# Editing a minibinder against a Facklamia MepB family protein

The starting design was a 63-residue, four-helix minibinder that lay across strands and loops of its target, a MepB family protein from Facklamia.

Target sequence: MLVIKSKQMIMTYLKINDWLNEVENIEFENQNSEYEGCSFIYKDALYRARMAKITPKKKGAFVAIWQKGKNGKNEPFSVSDSNERLLIGVREENQTGIFDFPVHILENKGLYKSSRFKGKMGFRLYPSWVDELNETAKKSQKWQNDYFTQLSNE

Starting binder: MISVIEFVYIHIDDPPYEFKRLFSEQGFTLEQQLAILEDLLGPESDRDPQEKRLIEVYRKAVQ

The predicted pose of the binder on its target:
Amino acid sequence: MLVIKSKQMIMTYLKINDWLNEVENIEFENQNSEYEGCSFIYKDALYRARMAKITPKKKGAFVAIWQKGKNGKNEPFSVSDSNERLLIGVREENQTGIFDFPVHILENKGLYKSSRFKGKMGFRLYPSWVDELNETAKKSQKWQNDYFTQLSNE
Amino acid sequence: MISVIEFVYIHIDDPPYEFKRLFSEQGFTLEQQLAILEDLLGPESDRDPQEKRLIEVYRKAVQ
Repeated sequence: MLVIKSKQMIMTYLKINDWLNEVENIEFENQNSEYEGCSFIYKDALYRARMAKITPKKKGAFVAIWQKGKNGKNEPFSVSDSNERLLIGVREENQTGIFDFPVHILENKGLYKSSRFKGKMGFRLYPSWVDELNETAKKSQKWQNDYFTQLSNE
Repeated sequence: MISVIEFVYIHIDDPPYEFKRLFSEQGFTLEQQLAILEDLLGPESDRDPQEKRLIEVYRKAVQ
């Protein structure tokens, strides 16, 4: 039996936080294998989960934060609920972790579409284990690290 | 359909106009393609010459 890596990582995160018995409506996306996405509800808040991918020859990872709209065109994510959160799993060799972002942070950074920002189709992530970053990447890693949980470091 | 990341790294060494044609078939506007590439490939200091050339082709195509 093949285990989907994003599913395994999500279940581990839920277990570590002692949420496993309180989540509702877990739905795994059966299309768009790009980010192995799922969603669920925890304490009346919507969680969207995605997998980032390590970029060859570049430090860190990249995650897609777009979806198909009603007209079939690709569009950035936008906030649907102020309590919504975005979970992003990252695996690099034997190190894994999850970013758990409140959507207001994503909106304020211009990553989600809002009245203030067009939103982005993706962005770069720097797990805490990435070193030797340039100044811009270090600043990104610093604010992202407040939302990061390392799950393993084999 | 393969992921955007996989698409970019499979085709990064193709001629830029062929890359652009293929990427457009995935339902992104030229502006969206440029934004994805700029974020994915990082700042100019991190880009190799082929990546820089590809970005320049997109910048000209977007107006």

In the binder's first helix, Val4 and Ile5 met target Trp66, Lys53 and Phe62. Its Gly27–Phe28 loop lay against target Asn74, and its third helix covered target Met121 and Phe62. These structures and the binding effects below, however believable, were computed rather than measured.

## Arg32 and Ile41

With arginine in place of Gln32 and isoleucine in place of Leu41, predicted binding was far weaker than for the parent sequence, meaning the best design so far. Gln32 had hydrogen-bonded to the backbone of target Asn74, and Leu41's backbone to target Lys58. The variant could not be placed reliably, leaving the cause unclear.

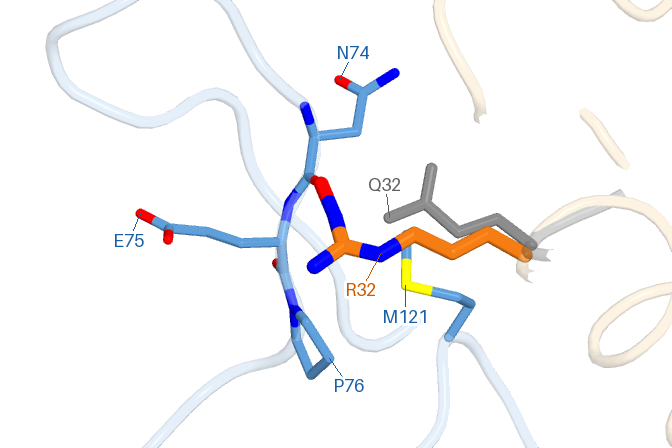
Arginine (orange) in place of Gln32 (gray), with target residues including Asn74 and Met121 in blue. The close-ups each come from a single predicted structure, whose polar contacts are dashed; a bond that most other predictions lack is treated as absent in the text.

## Thr39 and Glu48

For threonine in place of Asp39 and glutamate in place of Asp48, expected binding was on par with the parent sequence, which was retained. Position 39 traded a salt bridge to target Lys120 for packing against target Phe62 and Phe123, perhaps an even exchange. Position 48 made no lasting contact either way, and binder Tyr9 lost its hydrogen bond to target Pro56.

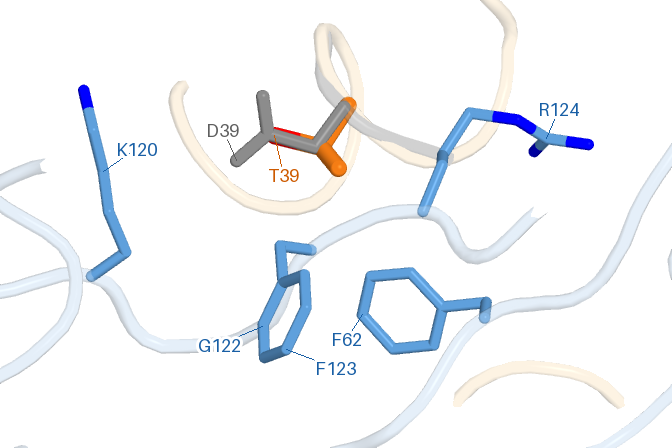
Threonine in place of Asp39, with target Phe62, Lys120 and Phe123.

## Val1 and Val5

Valine in place of both Met1 and Ile5 improved modelled engagement, and this variant became the parent sequence. Val5 kept target Lys53 and Phe62 and added Thr55, which binder Leu40 now reached too. Position 1 only grazed the target, so the shorter side chain at 5 may have allowed closer seating, though neither edit was tested alone.

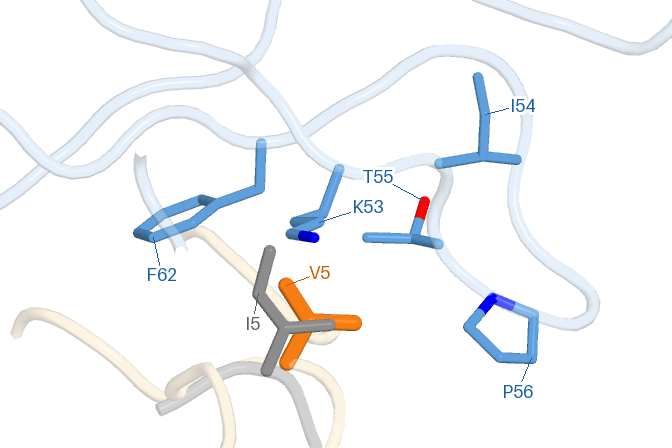
Valine in place of Ile5, with target Lys53, Thr55 and Phe62.

## Ile27 and Asn41

With isoleucine in place of Gly27 and asparagine in place of Leu41, predicted binding deteriorated sharply from the parent sequence. No trustworthy pose emerged. The original backbones had bonded to target Asn74 and Lys58, respectively, so altered local conformation was a plausible cause.

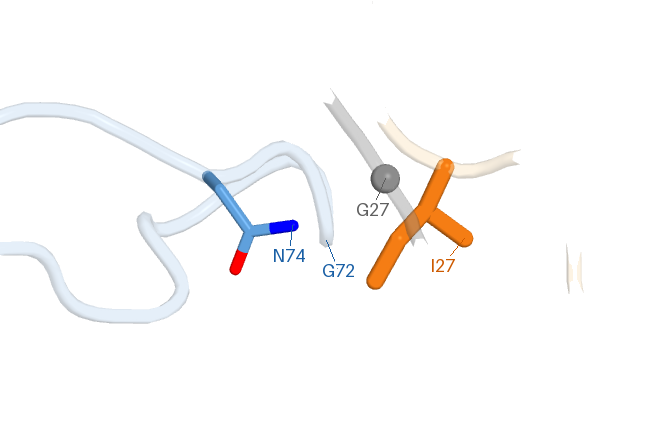
Isoleucine in place of Gly27, with target Gly72 and Asn74.

## Tyr36 and Asp51

Tyrosine in place of Ile36, with aspartate in place of Glu51, gave much weaker computed binding than the parent sequence. Asp51 preserved the salt bridge to target Lys58, and Tyr36 kept target Met121 while adding Phe62. However, the binder shifted and its Val5 lost its packing, suggesting the ring was too bulky.

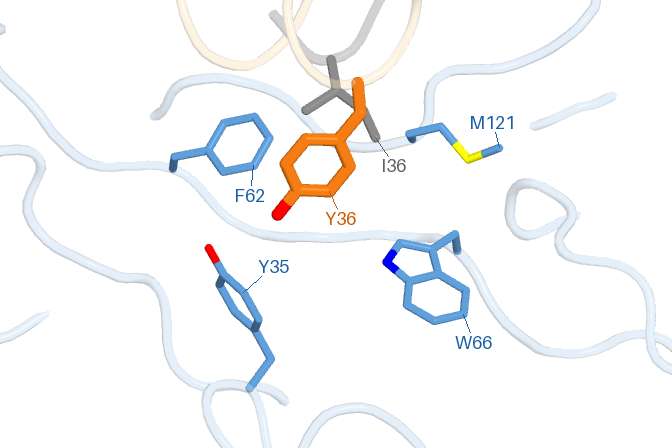
Tyrosine in place of Ile36, with target Phe62, Trp66 and Met121.

## Asp3 and Tyr40

For aspartate in place of Ser3 and tyrosine in place of Leu40, expected binding fell far below the parent sequence's. Ser3 had touched target Glu34, Tyr35 and Lys53; Asp3 held none of them, possibly repelled by that glutamate. Tyr40 kept leucine's contacts, but binder Val5 lost target Thr55 and binder Tyr9 lost its hydrogen bond.

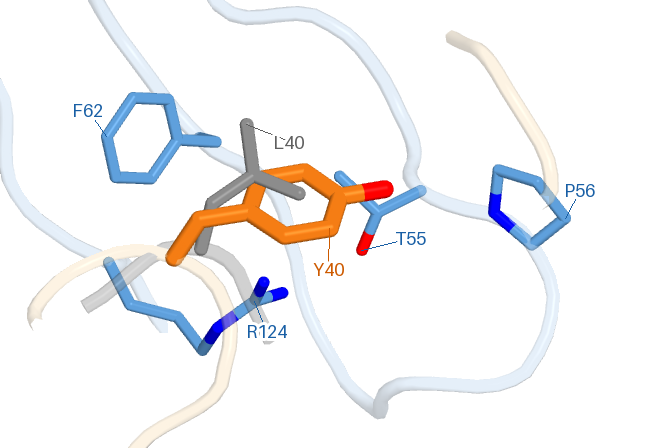
Tyrosine in place of Leu40, with target Thr55, Phe62 and Arg124.

## Ile9

Isoleucine in place of Tyr9 reduced predicted engagement relative to the parent sequence. It still rested against target Pro56 but had no hydroxyl to bond with that residue's backbone. This probably contributed, although the Thr39 variant had lost the same bond without a net penalty.

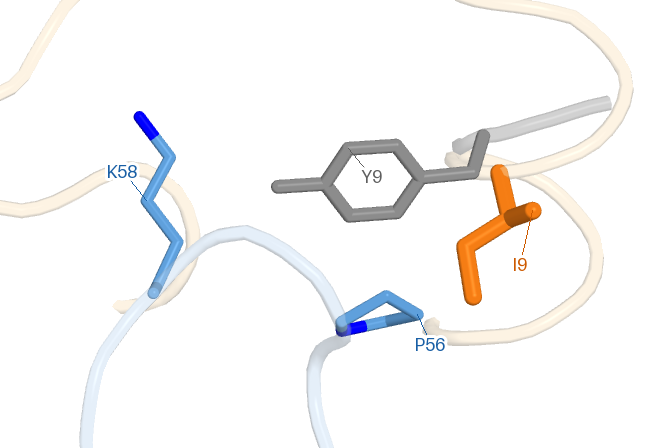
Isoleucine in place of Tyr9, with target Pro56 and Lys58.

## Asn27 and Asp41

With asparagine in place of Gly27 and aspartate in place of Leu41, modelled binding deteriorated greatly against the parent sequence. Without a dependable pose, the backbone bonds to target Asn74 and Lys58 could not be followed. The loop may have needed glycine's flexibility, or the helix leucine's hydrophobic bulk.

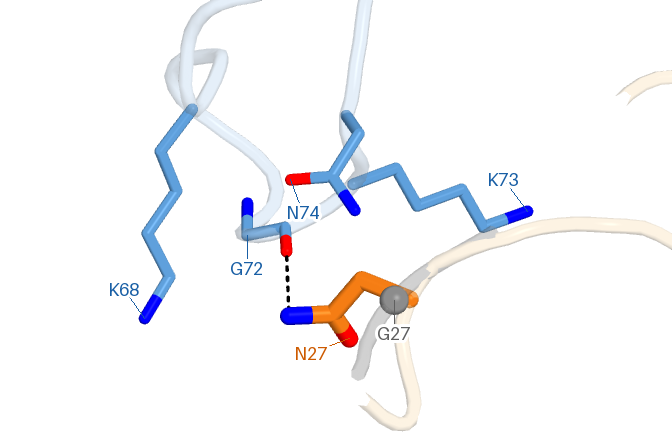
Asparagine in place of Gly27, with target Lys73 and Asn74.

## Gln28 and Tyr47

Glutamine in place of Phe28, with tyrosine in place of Arg47, was predicted to bind far more weakly than the parent sequence. Phe28 had nestled against target Trp66, Asn74 and Met121; polar glutamine kept only the asparagine. The binder shifted, pulling its Val5 away. Position 47 merely brushed target Lys58 either way, making the lost ring the likelier cause.

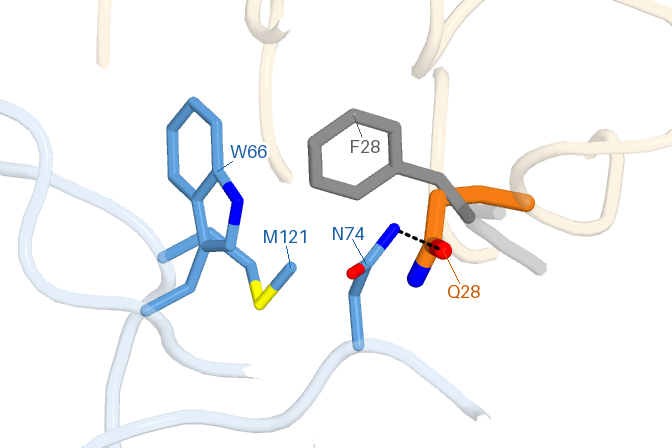
Glutamine in place of Phe28, with target Trp66, Asn74 and Met121.

## Gly1 and Glu3

For glycine in place of Val1 and glutamate in place of Ser3, expected binding was much weaker than the parent sequence's. Neither new residue held the target, the pose moved, and binder Val5 lost its packing. As with aspartate, an acid near target Glu34 may have been unwelcome.

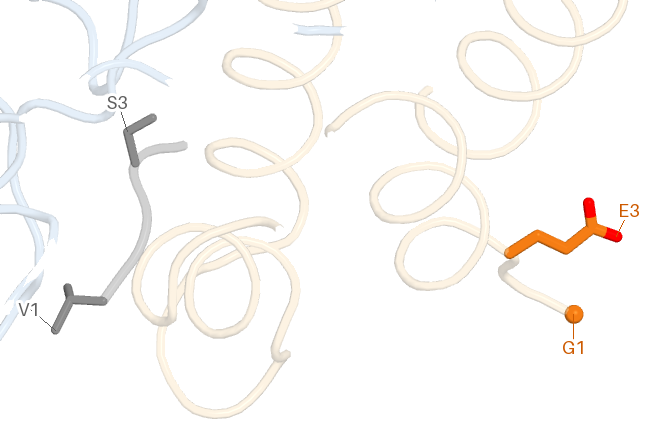
Glycine in place of Val1 and glutamate in place of Ser3, with the old binder overlaid on the new pose and no target residue near enough to draw.

## Asp35

Aspartate in place of Ala35 improved predicted engagement and was carried into the parent sequence. Alanine had made no persistent contact. Aspartate formed a salt bridge with target Lys120, lay against target Met121 and hydrogen-bonded to its backbone. Binder Ile36 and Asp39 also gained packing against aromatic residues, as though the new anchor had settled the helix.

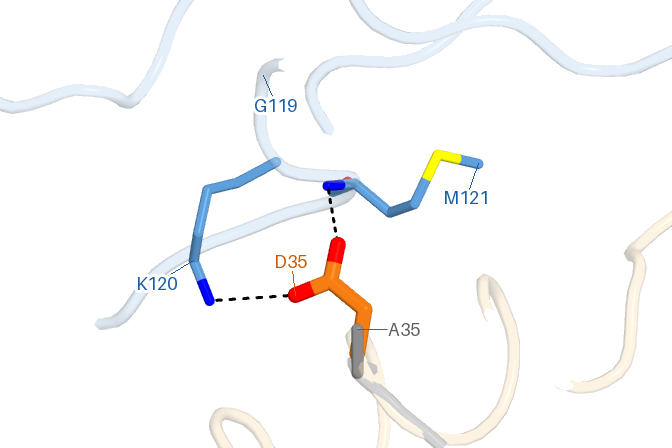
Aspartate in place of Ala35, with target Gly119, Lys120 and Met121.

## Phe9 and Phe40

With phenylalanine in place of both Tyr9 and Leu40, computed binding deteriorated steeply from the new parent sequence. Phe9 left target Pro56. Phe40 retained target Thr55, Phe62 and Arg124, but the pose shifted and binder Val4 and Val5 lost contacts. Like tyrosine, a ring at 40 may have crowded the first helix.

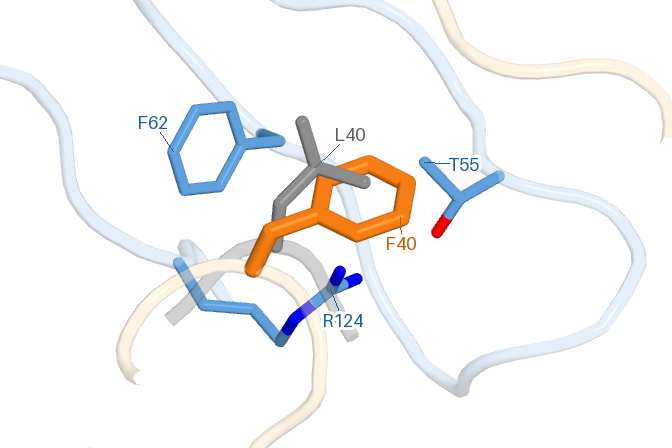
Phenylalanine in place of Leu40, with target Thr55, Phe62 and Arg124.

## Met28 and Glu39

Methionine in place of Phe28, with glutamate in place of Asp39, was about equivalent in predicted binding, so the parent sequence stayed. Met28 kept only target Trp66. Glu39 preserved the salt bridge to target Lys120 and also lay against that lysine, perhaps offsetting the loss.

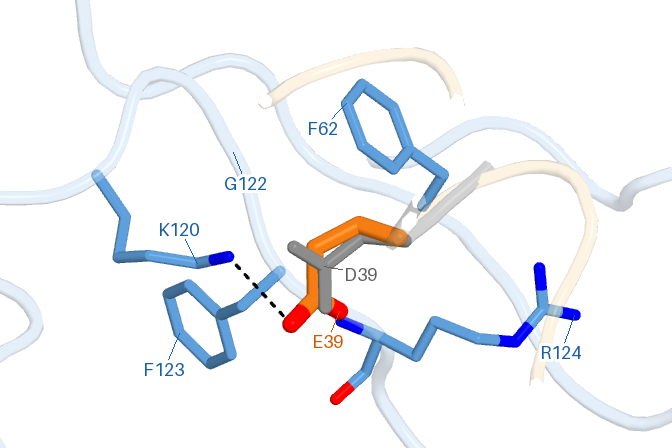
Glutamate in place of Asp39, with target Lys120, Phe123 and Arg124.

## Asp2 and Val28

For aspartate in place of Ile2 and valine in place of Phe28, expected binding was weaker than the parent sequence's. Position 2 remained peripheral. Val28 touched target Trp66 but seemed too short to reach Asn74 and Met121, and binder Gln26 lost its backbone bond to target Asn74.

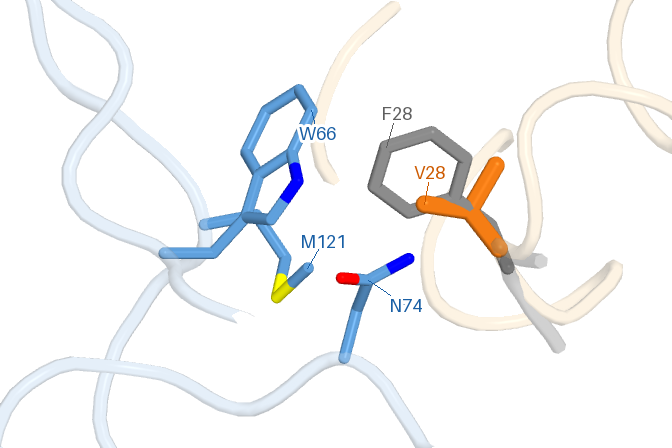
Valine in place of Phe28, with target Trp66, Asn74 and Met121.

## Ile5 and Glu35

Isoleucine in place of Val5 and glutamate in place of Asp35 greatly reduced modelled engagement relative to the parent sequence. Ile5 gave up target Thr55, while Glu35 still touched target Lys120 but lost the salt bridge. One extra carbon may have spoiled the fit at either site.

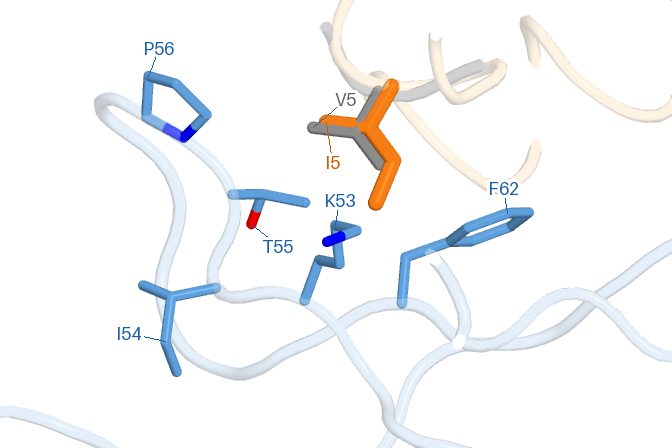
Isoleucine in place of Val5, with target Lys53, Thr55 and Phe62.

## Ile32 and Glu35

With isoleucine in place of Gln32 and glutamate in place of Asp35, predicted binding dropped far below the parent sequence's. Ile32 kept target Met121 but could not hydrogen-bond to Asn74. In a shifted pose, Glu35 paired with target Lys118 instead of Lys120, again suggesting that length mattered as well as charge.

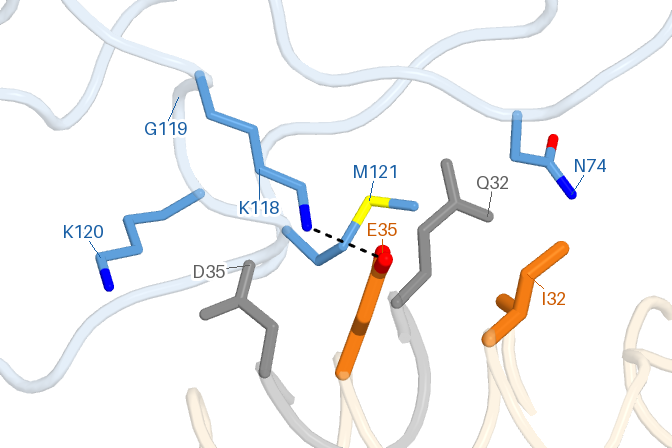
Isoleucine in place of Gln32 and glutamate in place of Asp35, with target Asn74, Lys118, Lys120 and Met121.

## Asn39 and Val40

Asparagine in place of Asp39, with valine in place of Leu40, gave stronger predicted binding than the parent sequence, and both were kept. Asn39 surrendered the salt bridge to target Lys120, but its amide, able to donate hydrogen bonds, engaged the backbone of target Gly122. Val40 lost target Thr55 while keeping Phe62 and Arg124. With binder Asp35 already pairing with the lysine, the second charge was perhaps dispensable, though the two edits' effects could not be separated.

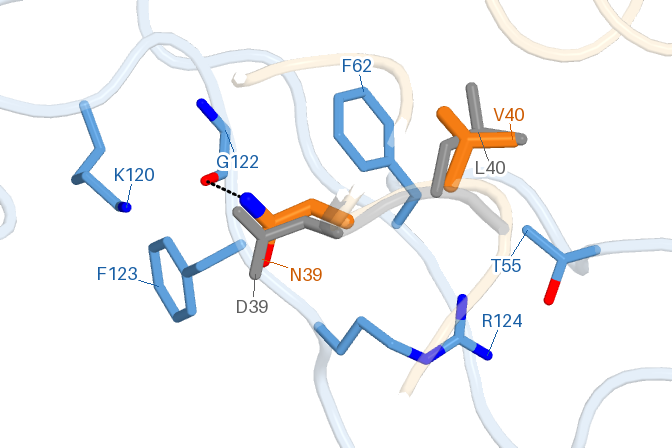
Asparagine in place of Asp39 and valine in place of Leu40, with target Phe62, Gly122 and Arg124.

## The resulting design

The best design carried Val1, Val5, Asp35, Asn39 and Val40. It was predicted to bind far better than the start, with a confidently modelled interface.

Final binder: VISVVEFVYIHIDDPPYEFKRLFSEQGFTLEQQLDILENVLGPESDRDPQEKRLIEVYRKAVQ

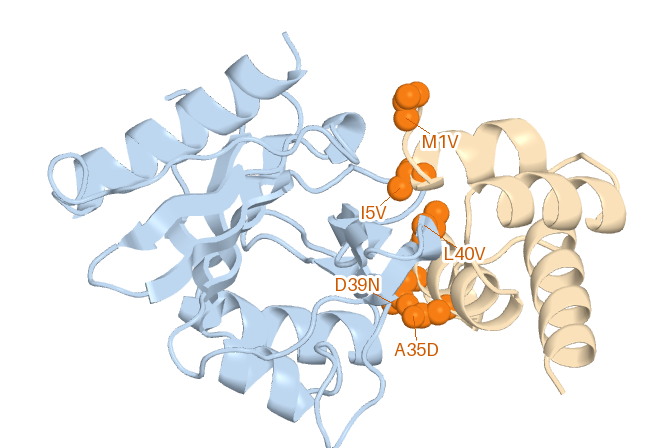
The final complex, with the target pale blue, the binder pale orange and side chains changed from the start as orange spheres.

## What the target wanted

The predictions favored a closely fitted third helix on the binder: aspartate at 35 for target Lys120 and Met121, the only gain traced to a single edit, with aliphatic side chains at 36 and 40. Position 39 tolerated several polar residues and did best as asparagine alongside Val40. Elsewhere on the binder, they favored small Ser3, compact Val5 against target Phe62, Tyr9 on target Pro56, Phe28 spanning target Trp66 and Met121, and the Gln32 amide at target Asn74.

They disfavored acids at binder position 3, rings at 36 or 40, glutamate at 35, valine or glutamine at 28, and the replacements tried for Tyr9, Gly27, Gln32 and Leu41. Except for isoleucine at 9, these warnings came from paired edits and deserve corresponding caution.